# Side-chain swaps in a nanobody against a DUF4286 family protein

The target was a DUF4286 family protein from Chitinophagaceae.

Target sequence: MFIYNVTTYVHWSIHEAWVQWMRAERLPAIIATGCFDRFQMVRVLETDETEGPTYAVQYFSHSKDDYLRYIENYEPRLREEGRSKWGEYSISFSSLMEVVH

Starting nanobody, numbered sequentially along the chain: EVQLVESGGRLVRTGGSLRLSCAASGFTFSEYMMGWFRQAPGKEREVVAAISPDRGYPWHADFVKGRFTISRDNAKNTVYLQMNSLKPEDTAVYYCAATRVRRVGDVFEVTFYWGQGTQVTVSS

Predicted structure:
Amino acid sequence: MFIYNVTTYVHWSIHEAWVQWMRAERLPAIIATGCFDRFQMVRVLETDETEGPTYAVQYFSHSKDDYLRYIENYEPRLREEGRSKWGEYSISFSSLMEVVH
Amino acid sequence: EVQLVESGGRLVRTGGSLRLSCAASGFTFSEYMMGWFRQAPGKEREVVAAISPDRGYPWHADFVKGRFTISRDNAKNTVYLQMNSLKPEDTAVYYCAATRVRRVGDVFEVTFYWGQGTQVTVSS
């Protein structure tokens, strides 16, 4: 089981619009690729929220091959769409994690 | 029972146009993300376009952007794919998909339902 985690710092000035966009556009587009079968969105606590909150979305995949297809075929376009829309008011980074049993 | 029935696939010439339709039943159509996938011989199934629930925000794969347009008609429980400027590389079986996102505990689970496919063949 693999987890693709995306952590996003979101400026307060775009916060409401960003959450609405995540629900209506971004999450559906990522899920539409068929690479992930579960996801979880959380607000990261104990951070400096002076400029805005921090969210993380964790996308779950049964196989590393599905993750690699996402990264190779879909992620660059989806990342650029977010950057183009929000500029520096939304800053993201990601990590790949494997569930340990 | 979830049913998805694609129609409209046929032989067309390079540069031609074609409209695919997918009639859906057995679920509340407006609550599902709808999509089109394709699979050419010897290749993996790949997403072509998707449209989010309700009124829908469309998304198109890079290889079809500007040529294909997904849309949905919630009153008719139908999703469409308008295909313009067709190329031989577009030859494939096109599948309609319905996607349910459901909260289970602390996570959201994603389930895909598939149609039987419709053949599109683009000749030179």

All structures were computed, and every binding outcome is a prediction drawn from a modeled interface rather than a measurement.

## 1. F112T

With F112T, the nanobody was predicted to bind more loosely than the starting design, which remained the running best. F112, in CDR3, had rested against target loop residue G34, whereas the variant could not be placed reliably. Glycine leaves backbone exposed for a flat ring to cover, and threonine was probably too small to do so.

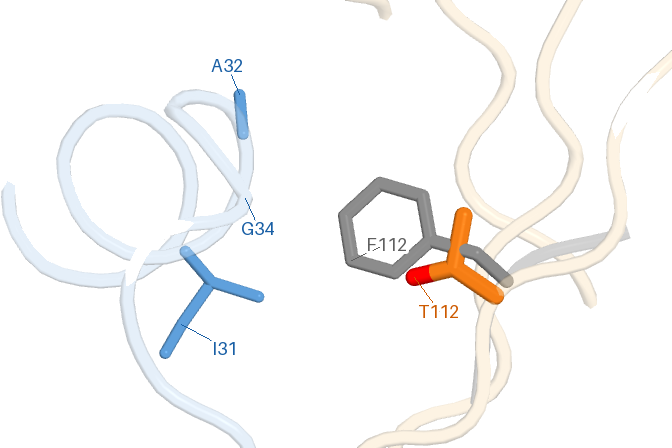
F112T near target I31, A32 and G34, with the old side chain in gray, the new one in orange and target residues in blue. Throughout, dashed lines are the polar contacts of just the one model drawn; a bond that most other predictions lack is treated as absent in the text.

## 2. W59R

The predicted effect of W59R was strongly unfavorable for binding, and the swap was dropped. W59, in CDR2, had lain against the target's helical residues A29, Y74 and L78. With arginine, no dependable binding mode emerged. A flexible, charged side chain was likely a poor substitute for a broad indole ring on this mostly nonpolar patch.

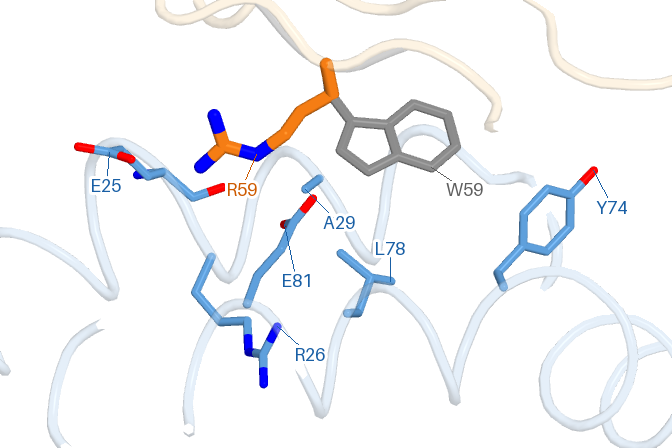
W59R laid onto the earlier design's pose, with target residues including A29, Y74 and L78.

## 3. V110K

Applied to the running best, V110K heavily disfavored predicted binding and was not kept. In CDR3, V110 had nestled against target I31, D37 and F39 while forming a backbone-to-backbone hydrogen bond with D37. The variant's placement was uncertain, but lysine plausibly brought too much length and charge to a site suited to a compact hydrophobic group.

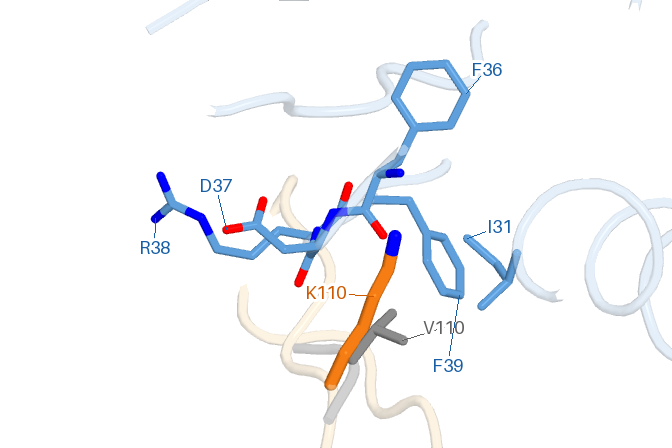
V110K superimposed on the earlier design's pose, near target I31, D37 and F39.

## 4. Y57D

The Y57D variant was predicted to bind far more loosely, leaving the running best unchanged. Y57, in CDR2, had leaned on A24 and E25 of a target helix. Aspartate gave no trustworthy complex. It would put a negative charge beside target E25, so repulsion was a reasonable explanation.

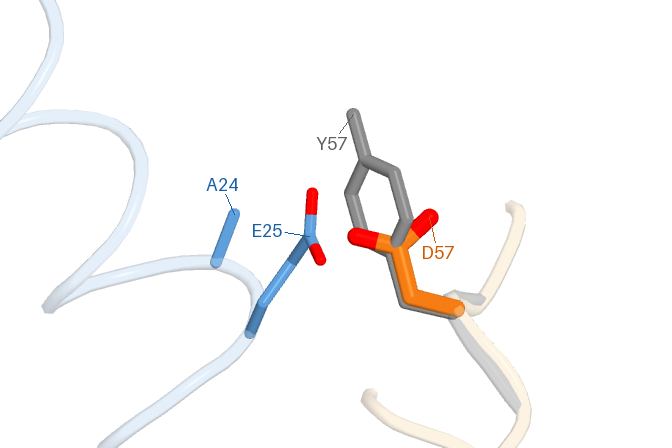
Y57D laid onto the earlier design's pose, beside target A24 and E25.

## 5. F108I

The computed effect of F108I on binding was highly unfavorable, and phenylalanine stayed. F108, in CDR3, had both pressed against target strand residue F39 and shared a backbone hydrogen bond with it. The variant lacked a well-defined position on the target. Because isoleucine offers the same backbone groups, the loss pointed to side-chain shape, with a branched aliphatic group apparently fitting less well than a flat ring.

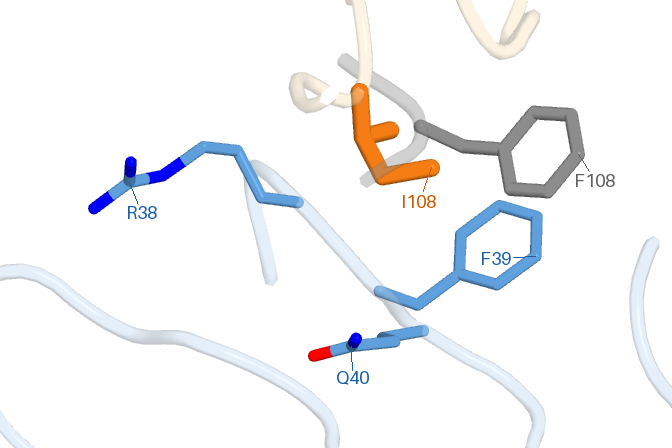
F108I overlaid on the earlier design's pose, with target R38, F39 and Q40.

## 6. Y57N+E109T

Applied to the running best, Y57N+E109T was roughly neutral for predicted binding and was not carried forward. Binder N57 only grazed target A24 and E25, where tyrosine had made fuller contact. In CDR3, T109 lay against target R38 as glutamate had, while elsewhere binder W59 lost contact with target L78. Neither original side chain appeared essential, although opposing effects could have canceled.

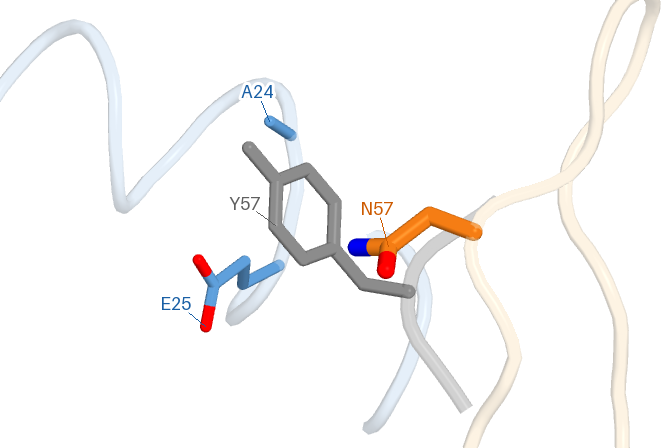
Y57N beside target A24 and E25.

## 7. V110N

With V110N, the nanobody was expected to bind much more loosely, and the swap was discarded. Valine's contacts with target I31, D37 and F39 gave way to an unreliable model of the complex. Asparagine is uncharged and close to valine in size, which suggested that polarity alone was costly next to the target's I31 and F39.

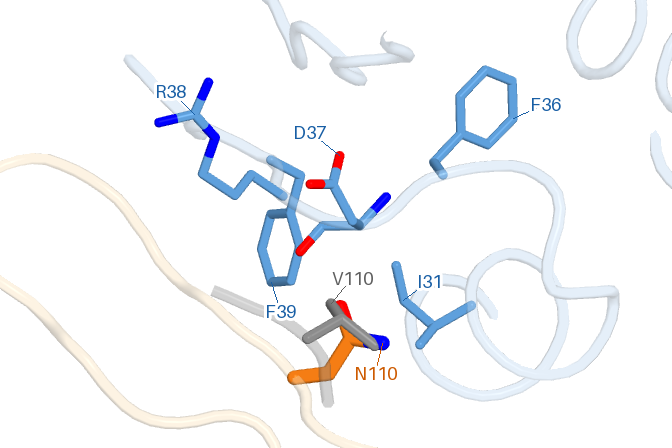
V110N among target I31, F36, D37, R38 and F39.

## 8. M33Y

The modeled effect of M33Y was very unfavorable for binding, so methionine was retained. M33, in CDR1, had fitted against P28, I31 and A32 on a target helix. No convincing arrangement was found with tyrosine. Methionine can bend to follow such a nonpolar surface, whereas a rigid, wider ring may have crowded it.

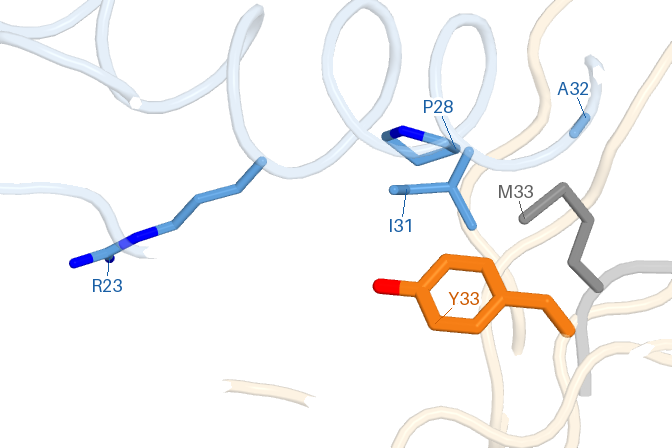
M33Y near target R23, P28, I31 and A32.

## 9. D106Y+V110Q

Introduced into the running best, D106Y+V110Q strongly disfavored computed binding, and neither CDR3 swap was kept. Binder D106 had made a hydrogen bond involving backbone with target Q40, and V110 had sat against target I31, D37 and F39. The variant could not be positioned with confidence. Another polar residue at 110 was consistent with the earlier losses there, but the contribution of D106Y could not be separated.

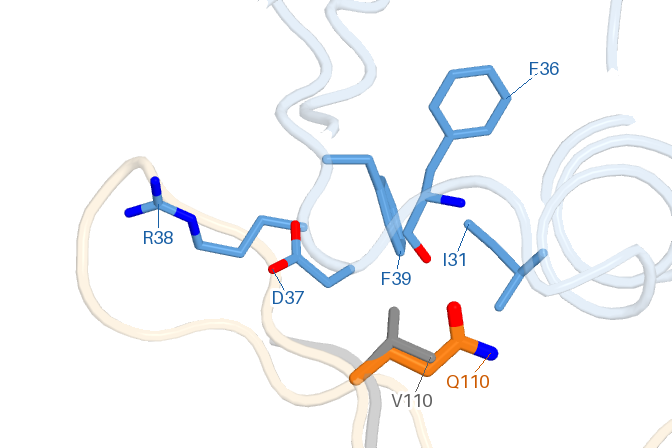
V110Q laid onto the earlier design's pose, near target I31, D37 and F39.

## 10. V101N+E109Y

The V101N+E109Y variant was predicted to bind far more loosely and was set aside. In CDR3, V101 had contacted target F39, and E109 had contacted target R38. The new contacts were too uncertain to interpret. A polar amide beside the target's phenyl ring could have been responsible, as could the bulk of tyrosine at 109, and neither swap was tested alone.

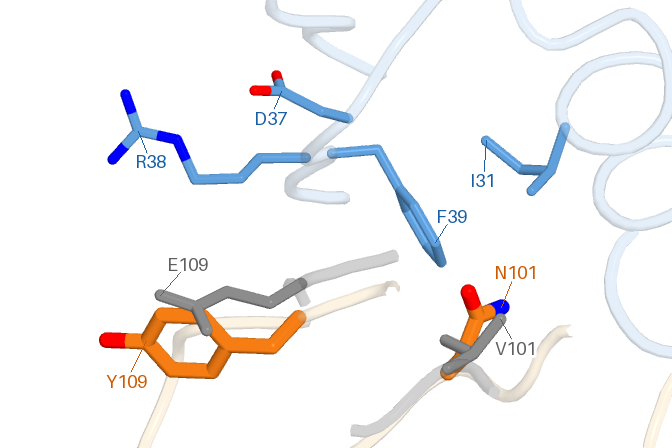
V101N+E109Y superimposed on the earlier design's pose, with target I31, D37, R38 and F39.

## 11. F108Y

The predicted effect of F108Y was favorable for binding, and this variant became the running best. Y108 preserved both the backbone hydrogen bond and the close contact with target F39, although binder W59 lost its contact with target L78. Set against F108I, the result supported a preference for an aromatic ring here. The added hydroxyl had no evident target partner, so the contacts did not explain the gain.

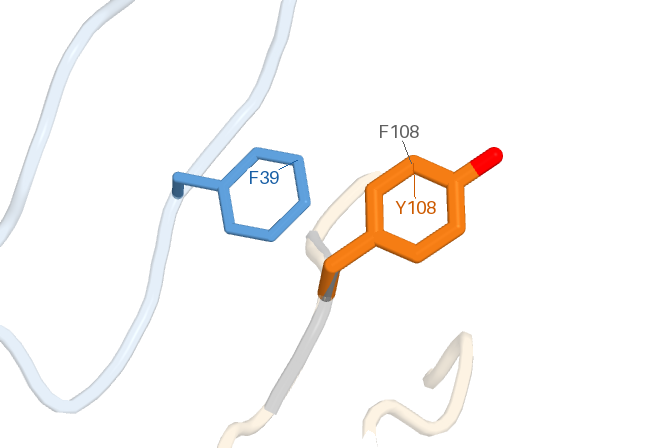
F108Y next to target F39.

## 12. T99I

Applied to the running best, T99I favored predicted binding and was carried forward with F108Y. In CDR3, T99 had only brushed target I31, and isoleucine lightly reached both I31 and A32. Binder W59 regained target L78, while binder framework residue F37 lost contact with target T33. Replacing a hydroxyl with hydrocarbon probably suited this nonpolar helix face, though the direct contact was slight.

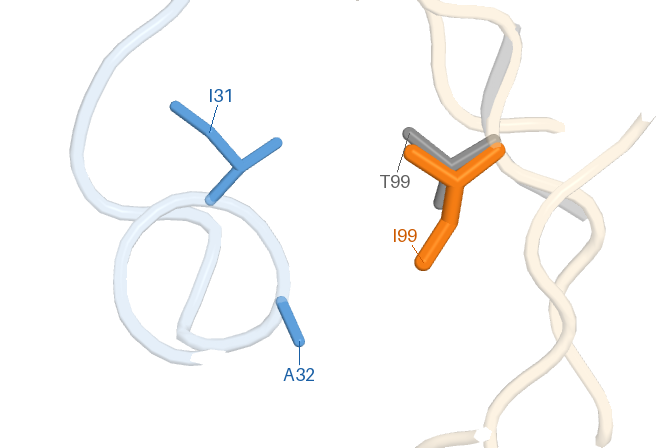
T99I beside target I31 and A32.

## 13. E109R+V110W

With E109R+V110W, modeled binding was much looser, and the running best stood. Binder R109 still lay against target R38 but now brought two positive charges together. W110 kept valine's neighbors and also reached target F36 and R38. It gained a hydrogen bond to the F36 backbone but lost the backbone pairing with target D37, and binder V101 shifted from target F39 to I31.

Charge repulsion, disturbed strand pairing or both may have outweighed the wider contact.

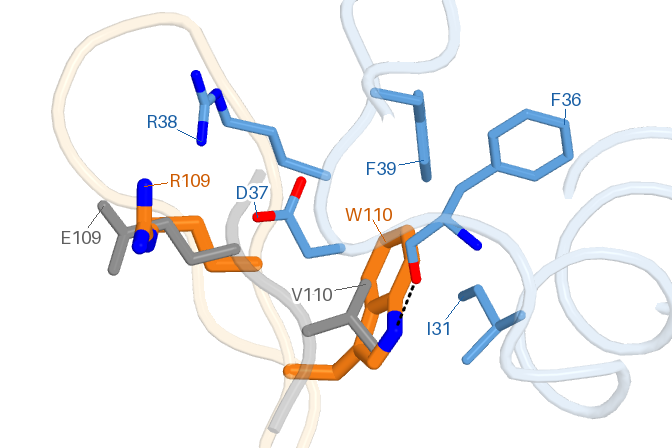
E109R+V110W with target I31, F36, D37, R38 and F39.

## 14. S52V+Y108V

The computed effect of S52V+Y108V was unfavorable for binding, and both swaps were dropped. In CDR2, S52 had skimmed target A24, whereas valine settled against target P28. V108 retained the backbone bond and contact with target F39. Elsewhere, binder W59 lost target L78, and V101 traded target F39 for I31. Removal of the ring at 108 was a plausible cause, in line with F108I, but S52V could also have contributed.

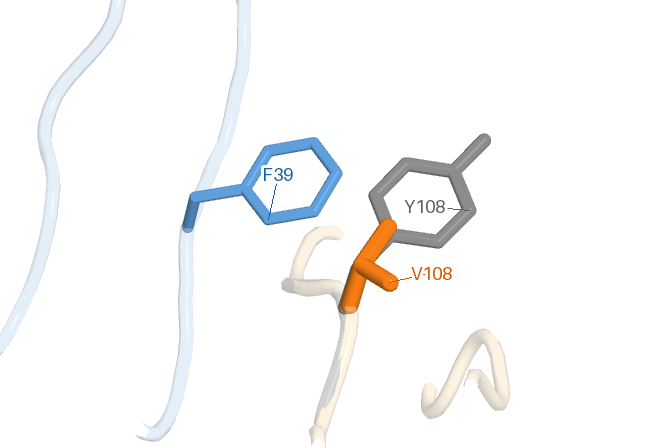
Y108V next to target F39.

## 15. Y57M

Made in the running best, Y57M was approximately binding-neutral in the prediction and was not adopted. Y57 had rested on target E25 and hydrogen-bonded to it, whereas methionine made only glancing contact with target A24 and E25. The tyrosine's interactions therefore seemed to add little, which strengthened the inference that Y57D had suffered from its charge.

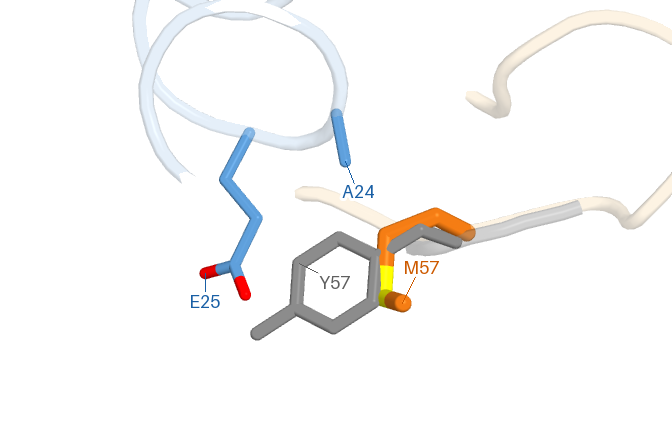
Y57M beside target A24 and E25.

## 16. P53S+R103L

The P53S+R103L variant was predicted to bind more tightly and became the running best. Neither position 53 in CDR2 nor 103 in CDR3 touched the target consistently, before or after, and binder V47 lost contact with target A32. The contacts thus left the gain unexplained. Altered loop flexibility or the removal of a positive charge might have helped indirectly, but neither swap could be credited alone.

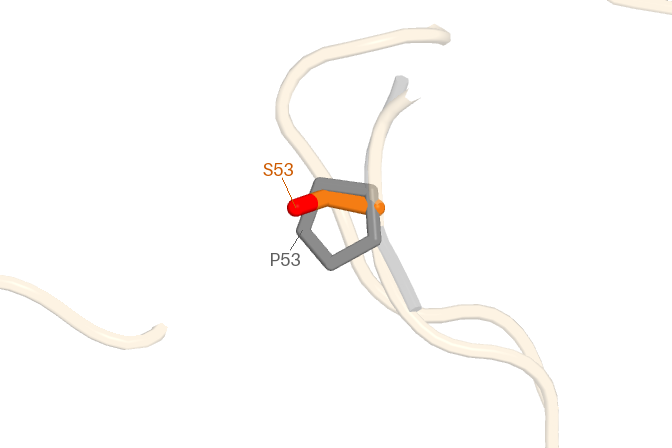
P53S, with no target residue close enough to be drawn.

## 17. Y57R+V107E

The predicted effect of Y57R+V107E was strongly unfavorable for binding, and the pair was rejected. R57 replaced tyrosine's hydrogen bond to target E25 with a salt bridge, but also approached the positively charged target K85. In CDR3, V107 had lain against target R38, whereas glutamate found no lasting contact.

The nanobody also shifted on the target. Binder M33 lost target A32, which binder F37 now touched, and the salt bridge from binder E44 to target R69 broke. Binder S52 moved from target P28 to E25, and binder D54 came near that same acidic residue. The new salt bridge apparently did not compensate for this rearrangement, which could not be assigned to either swap.

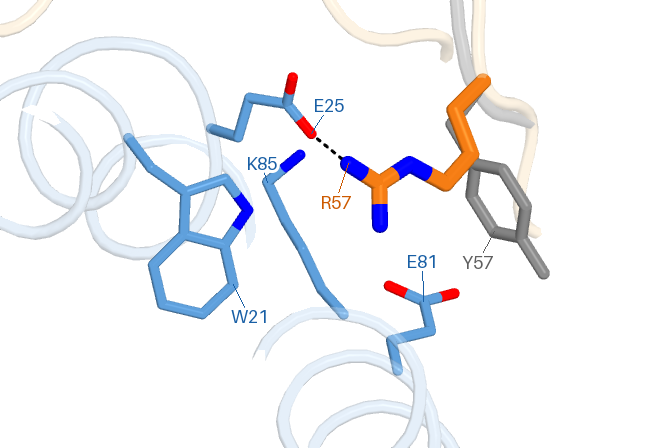
Y57R, with the old binder laid onto the new pose, near target W21, E25, E81 and K85.

## Final design and target preferences

The best design overall was variant 16, which carried P53S+T99I+R103L+F108Y. It had a confidently modeled interface and was predicted to bind far better than the start.

Final sequence: EVQLVESGGRLVRTGGSLRLSCAASGFTFSEYMMGWFRQAPGKEREVVAAISSDRGYPWHADFVKGRFTISRDNAKNTVYLQMNSLKPEDTAVYYCAAIRVRLVGDVYEVTFYWGQGTQVTVSS

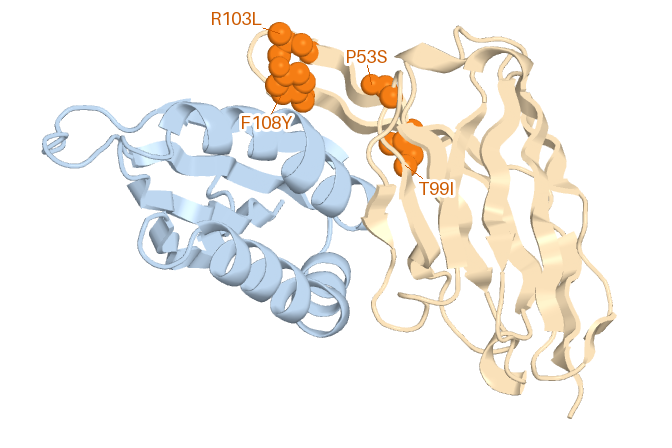
The whole final complex, with the target in pale blue, the binder in pale orange and side chains that differ from the start as orange spheres.

The predictions favored a CDR3 that paired its backbone with the target strand at D37 and F39. This worked best with an aromatic residue at binder 108, preferably tyrosine, and a compact nonpolar valine at 110. Nearby, phenylalanine at 112 was preferred over threonine for covering target G34.

On the target helices, the predictions favored hydrophobic binder side chains: flexible M33 against target P28 and A32, I99 near target A32, and W59 across target A29, Y74 and L78. Binder framework residues E44 and D62 formed salt bridges with target R69 and R77, respectively, although their importance was untested. S53 and L103 were favored as a pair without steady target contact, and binder position 57 tolerated the uncharged replacements tried.

The predictions argued against polar or charged residues at binder 110, branched aliphatic residues at 108, arginine at 59, tyrosine at 33 and a negative charge at 57, beside target E25. On the weaker evidence of paired swaps, they also discouraged a bulky residue at 110 combined with a positive charge beside target R38, and new contacts gained at the expense of the existing fit.